# Minibinder design against DNA polymerase III subunit chi

The target was DNA polymerase III subunit chi from Gammaproteobacteria.

Target sequence: MPTATFYLLSPPNPADDTERPGLTPEQQARENKDSDTQTRDTQIIVATAIELAFYYYQQGQRIYLAAHDQAQAHQLDDLLWQRDPDVFLPHNLVGEGPRGGAPVEIGWPGVRHTGHRSVLINLATEPSNFAPSFAQVVDFVPCDETLKQHARHRYKAYRLAGLQLHTLAIDQSPKP

Starting binder sequence: MSEEKRERVEKYLEYRNIIVNLETALMRLKRLEKEGDEEAKELREKVEEIIDKLRSLFSEEEMEEYLKEYRKE

Computed backbone of the complex, before any changes:
């Protein structure tokens, strides 16, 4: 039975807030909070997605890492290529890989992964129409309210597509 | 981008793909080594040397810049 697991990000620590001169405290907090929250969410999600990809790779699974856009896919390719040898994760961007594709293939909306893959790790805003073809779908619920609404939309889409849904705290994600 | 730069990038991508395949095989050798296979340990060390050599054939900083241009068209 295909599954979709949503990892819930923890709220930010109050001490992480940053203030800027020239605005009222309320104005500055609102502006910093929205921008900082989306950036924090993305950094946590990207780091967790990479660790999960490595975890599933060590189990012998083949992964599709679906980036938010092509720019993020390129950034992920660069990040993974620069990982230390002990934790190197063999990967390629869609269109650039060896025959049959690497254990981790990185794509973005509008491209198709190569061959059969058992794990989808989603960083994209919209639900993929091919998500039901994966045995496992990994997704995230960010803290930012706009990004969280997108996650709720994906959750509904996966349920309608027949995936069995699970929700876990992000600190419960498997570690290598 | 010039034809020379394109050929250099395409060769780099071929070597990246060789490294990807060797790293994937390396995981299997590491598993056998963990299980006590002494021949797998020797083979793993040799494969790591080959990977190191392959990585040294290119300046990653130079190729990163060429890749950005190559990937646009």
């Amino acid at each position: 039975m295909p599954t979709a697991t949503f990892y819930l990000l923890s709220p930010p620590n109050p001490a992480d807030d940053t203030e800027r001169p020239g605005l009222t405290p309320e104005q500055q907090a609102r502006e910093n909070k929205d921008s900082d929250t989306q950036t924090r969410d993305t950094q946590i999600i990207v780091a967790t997605a990479i660790e999960l990809a490595f975890y599933y790779y060590q189990q012998g699974q083949r992964i599709y890492l679906a980036a938010h856009d092509q720019a993020q896919a390129h950034q992920l390719d660069d990040l993974l290529w620069q990982r230390d040898p002990d934790v190197f994760l063999p990967h390629n961007l869609v269109g650039e890989g060896p025959r049959g594709g690497a254990p981790v293939e990185i794509g973005w909306p509008g491209v198709r992964h190569t061959g059969h893959r058992s794990v989808l790790i989603n960083l994209a805003t919209e639900p993929s129409n091919f998500a039901p073809s994966f045995a496992q779908v990994v997704d995230f619920v960010p803290c930012d309210e706009t990004l969280k609404q997108h996650a709720r939309h994906r959750y509904k889409a996966y349920r309608l597509a027949g995936l069995q849904l699970h929700t876990l705290a992000i600190d419960q994600s498997p570690k290598p | 981008m010039s034809e020379e730069k394109r050929e250099r990038v395409e060769k780099y991508l071929e070597y990246r793909n060789i490294i990807v395949n060797l790293e994937t095989a390396l995981m299997r050798l590491k598993r056998l080594e963990k299980e006590g296979d002494e021949e797998a340990k020797e083979l793993r060390e040799k494969v790591e040397e080959i990977i190191d050599k392959l990585r040294s054939l290119f300046s990653e900083e130079e190729m990163e810049e060429y890749l950005k241009e190559y990937r646009k068209e």

Every structure and every effect on binding described here was computed, not measured.

## Helix 1 and the target's loops

Trial 1 combined R16→I, N17→E and T24→W in binder helix 1 with E60→W in helix 3. The predicted effect on binding, judged against the parent sequence (the best design so far), was a reduction. R16 had formed a salt bridge with target D77 and rested against W81. The edited binder moved to another surface, with E17 pairing with target R152 and K156, and W24 leaving target P103 for a patch around Y155. No single edit could be blamed.

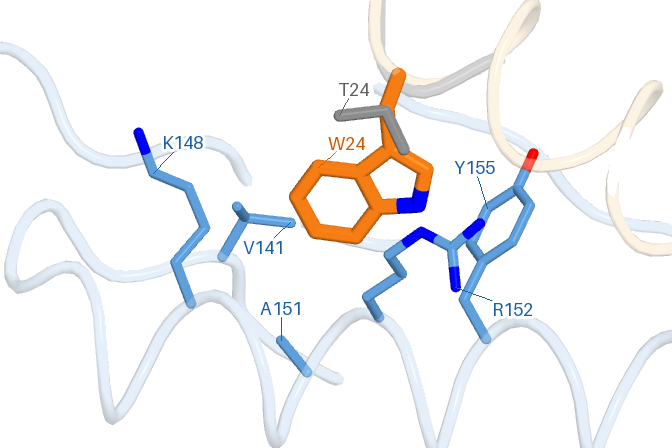
T24→W near target V141, K148, A151, R152 and Y155, with the old binder laid onto the new pose (old side chain gray, new orange, target residues blue). Throughout, dashed lines are the polar contacts of just the one model drawn; the discussion ignores those that don't recur across predictions.

Trial 2, N17→G alone, was a predicted regression from the parent sequence. The asparagine had hydrogen-bonded to the backbone of target E96 and G97 and lain against G97 and P98. Glycine only grazed P98, and binder V20 lost that proline. Reduced packing and glycine's tendency to loosen helices were both plausible causes.

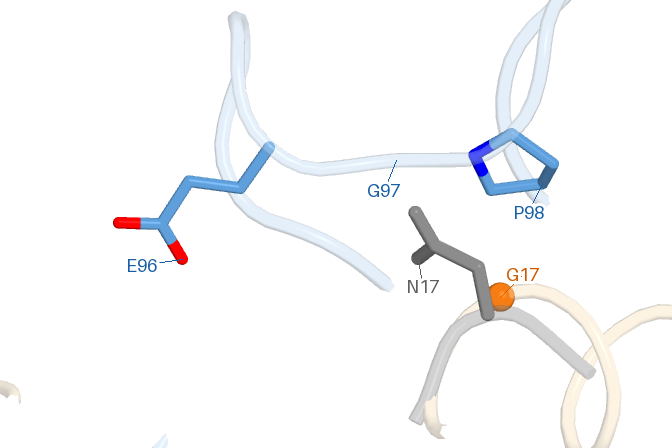
N17→G beside target E96, G97 and P98.

## Around target Y57

For N21→F with M27→A in trial 3, the model expected binding to fall sharply. In helix 1, N21 had touched target P98 and M27 had leaned on target Y57. The variant could not be placed reliably, so there were no new contacts to explain the loss.

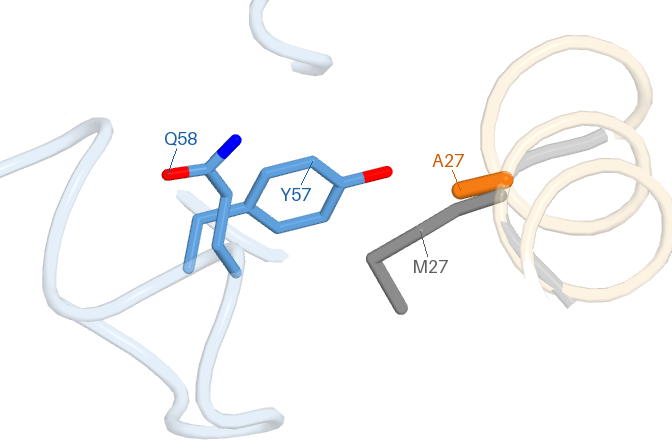
M27→A beside target Y57 and Q58.

In trial 4, the computed effect of M27→L on binding was neutral. Leucine kept the contact with target Y57 and added Q58, suggesting that a similarly sized hydrophobic residue could stand in for methionine. The edit was not kept.

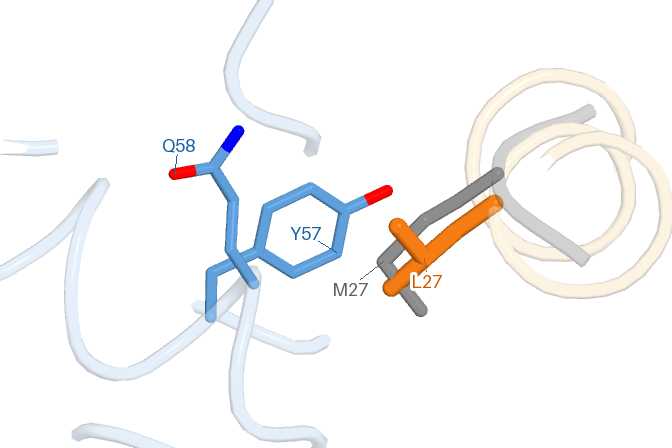
M27→L beside target Y57 and Q58.

Trial 5 joined L13→I and M27→Y in helix 1 to E60→Q and R71→W in helix 3, and was a large predicted regression. R71 had paired with target D77 and E96 while lying against H74 and L93. Tryptophan could not supply that charge, but with four edits and no dependable pose, the cause stayed open.

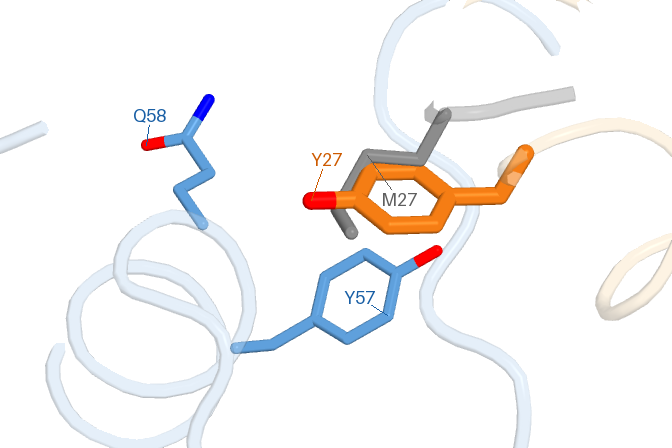
M27→Y beside target Y57 and Q58.

## Helices 1 and 3 around target W81

For N17→L with the helix 3 edit E64→Y in trial 6, the model expected binding to fall. L17 still covered target G97 and P98 but gave up the backbone hydrogen bonds. Y64 lay against target D78, removing a close pairing of negative charges. Elsewhere, binder N21 lost target P98 and binder R71 lost target L93, and new contacts with target W81 and F88 apparently did not compensate. The two edits' effects could not be separated.

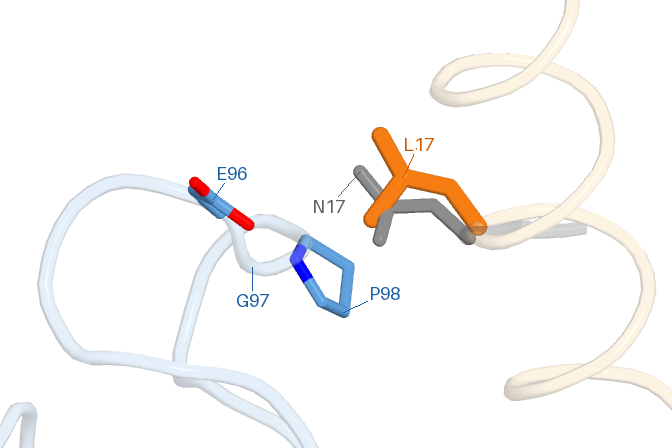
N17→L beside target E96, G97 and P98.

In trial 7, the predicted effect of R16→H on binding was a large reduction. No reliable pose emerged. Histidine, shorter than arginine and mostly uncharged, probably could not both pair with target D77 and lie along W81.

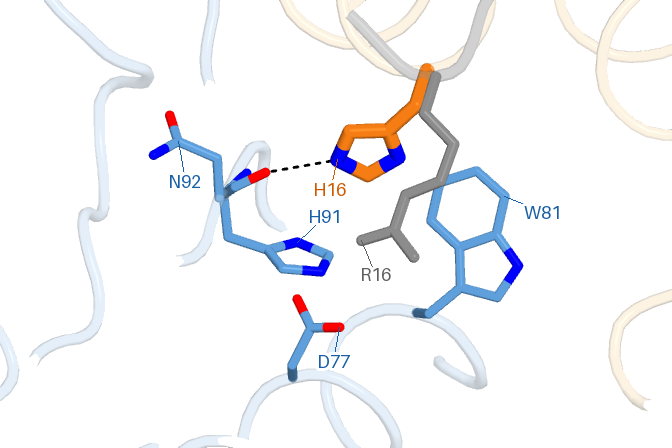
R16→H beside target D77, W81, H91 and N92.

Trial 8, E23→T with T24→V in helix 1, was a predicted improvement on the parent sequence. T23 kept glutamate's contacts with target F88 and P90, while V24 kept target P103 and added P90. Binder Y12 also gained a hydrogen bond to target W81. Shedding a charge at one position and a hydroxyl at the other probably suited these nonpolar rings, although neither edit was tested alone. Both were carried forward.

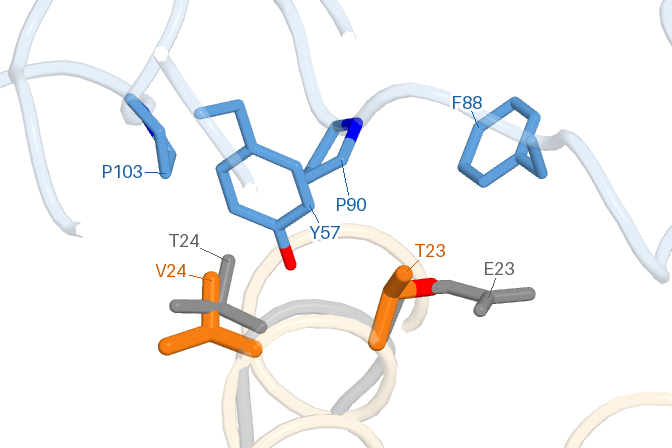
E23→T and T24→V among target Y57, F88, P90 and P103.

For trial 9, combining R55→A in helix 2 with E60→S, E64→K and R71→H in helix 3, the model expected binding to fall steeply. K64 gained a salt bridge with target D78, and A55 met target R83. However, H71 retained only target E96 among arginine's partners and made no salt bridge, while target W81 lost its hydrogen bonds from binder positions 12 and 60. These losses seemed to outweigh the new charge pair.

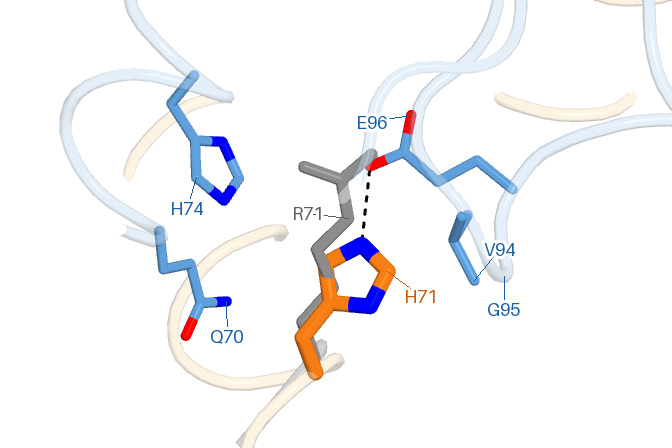
R71→H near target Q70, H74, V94, G95 and E96, with the old binder laid onto the new pose.

In trial 10, the modelled effect of R16→M on binding was a large reduction. The binder's placement was again uncertain. Methionine offered a long, flexible chain without a charge, so this result and the histidine one suggested that the salt bridge with target D77 was central to R16's role.

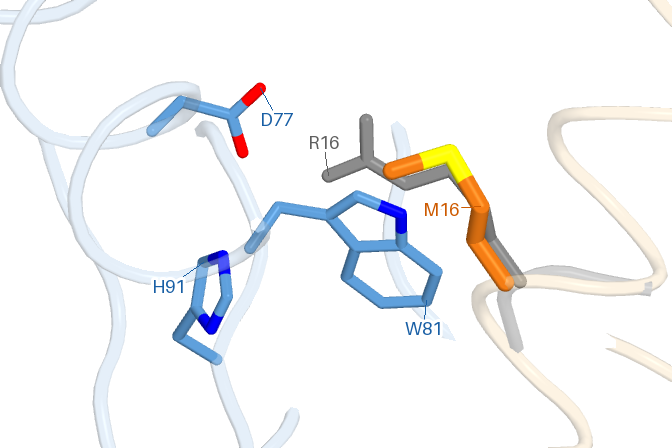
R16→M near target D77, W81 and H91, with the variant laid onto the earlier design's pose.

## The target's H74–Q82 helix and E96 loop

Trial 11, comprising N17→G, L43→M, E64→K and R71→K, was a large computed regression. Position 43, in helix 2, made no lasting target contact before or after, and K64 again paired with target D78. K71 held target H74 and E96 but lost D77 and L93, G17 let go of the target loop, and binder Y12 lost its bond to target W81. Glycine had already been unfavorable alone, so the cost of lysine at 71 remained uncertain.

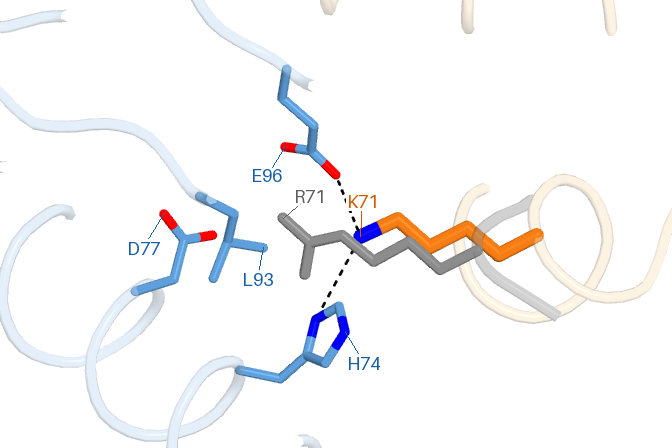
R71→K beside target H74, D77, L93 and E96.

For L13→I with E60→L in trial 12, the model expected binding to hold. I13 settled against target E96, which leucine had only brushed. L60 exchanged the hydrogen bond to target W81 for contact with Q82, to which binder E64 now hydrogen-bonded. The bond from E60 thus appeared replaceable in this setting. The parent sequence stayed unchanged.

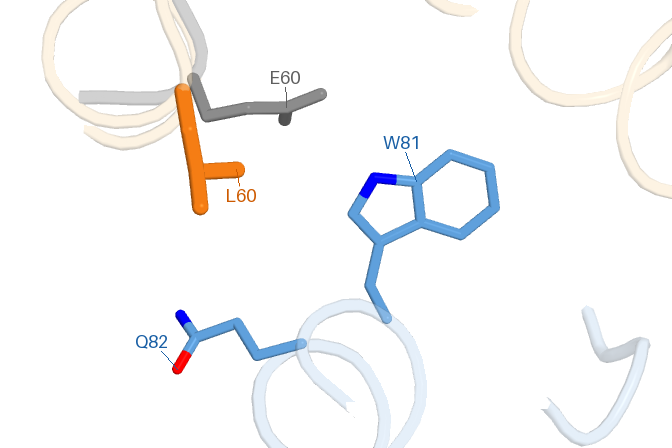
E60→L beside target W81 and Q82.

In trial 13, the predicted effect of N17→I with T23→S was neutral. S23 still touched target F88 and P90. I17 lost the hydrogen bond to the backbone of target E96 but stayed against G97 and P98, hinting that covering this loop mattered more than bonding to it. Leucine had covered it too, so the decline in trial 6 may have reflected E64→Y or side-chain shape. Neither edit was retained.

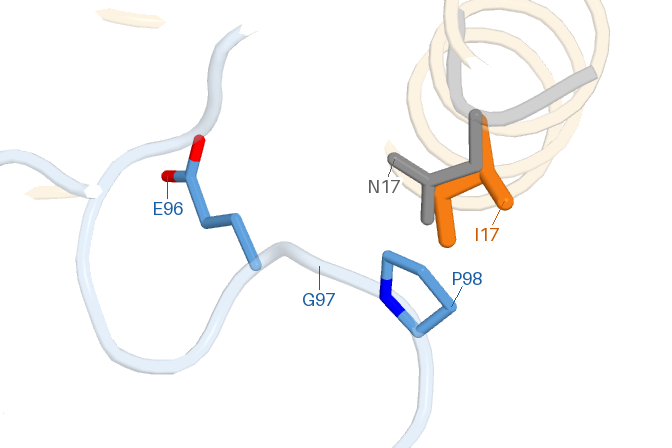
N17→I beside target E96, G97 and P98.

Trial 14, E64→R alone, was a modelled improvement on the parent sequence. Glutamate had placed a negative charge near target D78, whereas arginine lay against that aspartate and formed a salt bridge. Turning repulsion into attraction was the likely reason. Lysine had made the same pairing in trials 9 and 11, where the accompanying edits may have masked any benefit. R64 was carried forward.

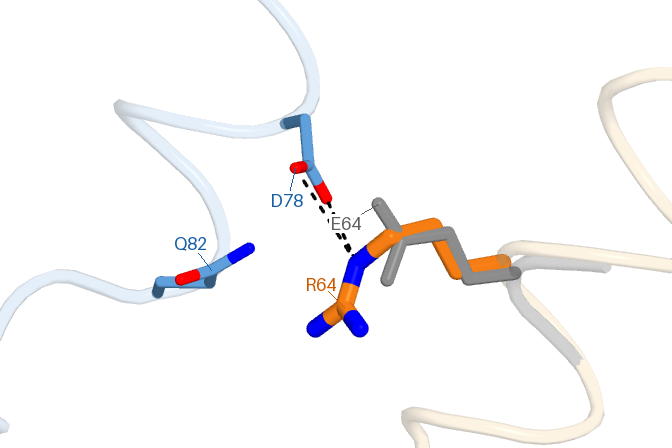
E64→R beside target D78 and Q82.

For R71→M in trial 15, the model expected binding to fall sharply. Methionine lost the salt bridges with target D77 and E96 and the contact with L93, and only skimmed H74 and E96. Binder L13 and N17 also lost their hold on target E96, suggesting that arginine had helped position that loop for helix 1.

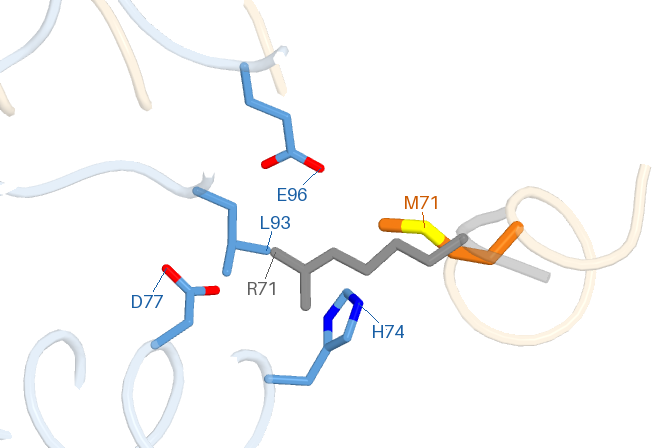
R71→M beside target H74, D77, L93 and E96.

## The rim near target Y57 and D86

Trial 16 made M27→H, R28→K and K30→R in helix 1 and S59→D in a binder loop. The predicted effect on binding was an improvement. H27 preserved the packing against target Y57 and added a hydrogen bond to it. R30 lightly touched target P85 and D86, where lysine had made no stable contact, while positions 28 and 59 had no steady partner before or after. The new hydrogen bond was a plausible contributor, but no variant isolated it. All four edits were kept.

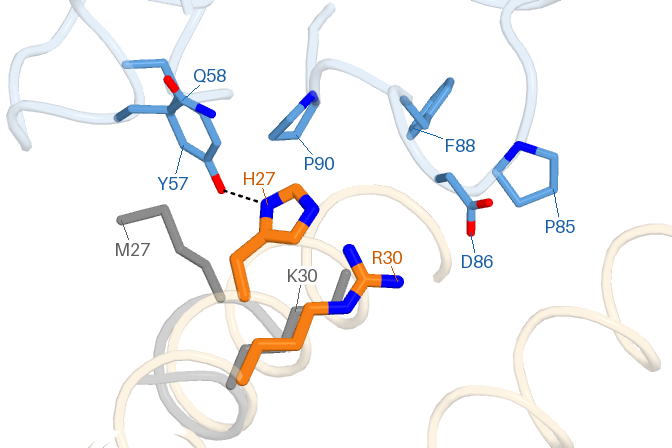
M27→H and K30→R among target Y57, Q58, P85, D86, F88 and P90.

## The interface as a whole

The best design came from trial 16 and carried E23→T, T24→V, M27→H, R28→K, K30→R, S59→D and E64→R. It was predicted to bind far better than the starting design, with a confidently modelled interface.

Final binder sequence: MSEEKRERVEKYLEYRNIIVNLTVALHKLRRLEKEGDEEAKELREKVEEIIDKLRSLFDEEEMREYLKEYRKE

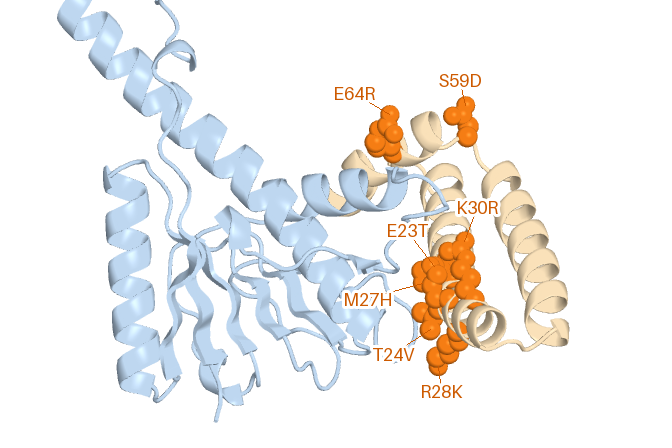
The final complex, with the target pale blue, the binder pale orange and side chains that differ from the start as orange spheres.

The predictions most clearly favored arginine at binder positions 16 and 71: R16 against target D77 and W81, and R71 across target H74, D77, L93 and E96. At position 64 they preferred arginine to glutamate beside target D78, although the final model showed packing there without the salt bridge.

Along helix 1, they favored small, uncharged residues at 23 and 24 against target F88, P90 and P103, and a side chain such as asparagine or isoleucine at 17 to cover target G97 and P98. Position 27 accommodated methionine, leucine or histidine against target Y57. Binder Y12, I19 and E60 completed the contacts with target W81, while binder L13, V20 and N21 lined the target's loops, though none of these was edited alone.

The predictions argued against removing either charge at 16 or 71, placing glycine at 17, or leaving an acidic residue facing target D78. Alanine or tyrosine at 27 and phenylalanine at 21 also warranted caution, having appeared only in combinations predicted to bind far worse.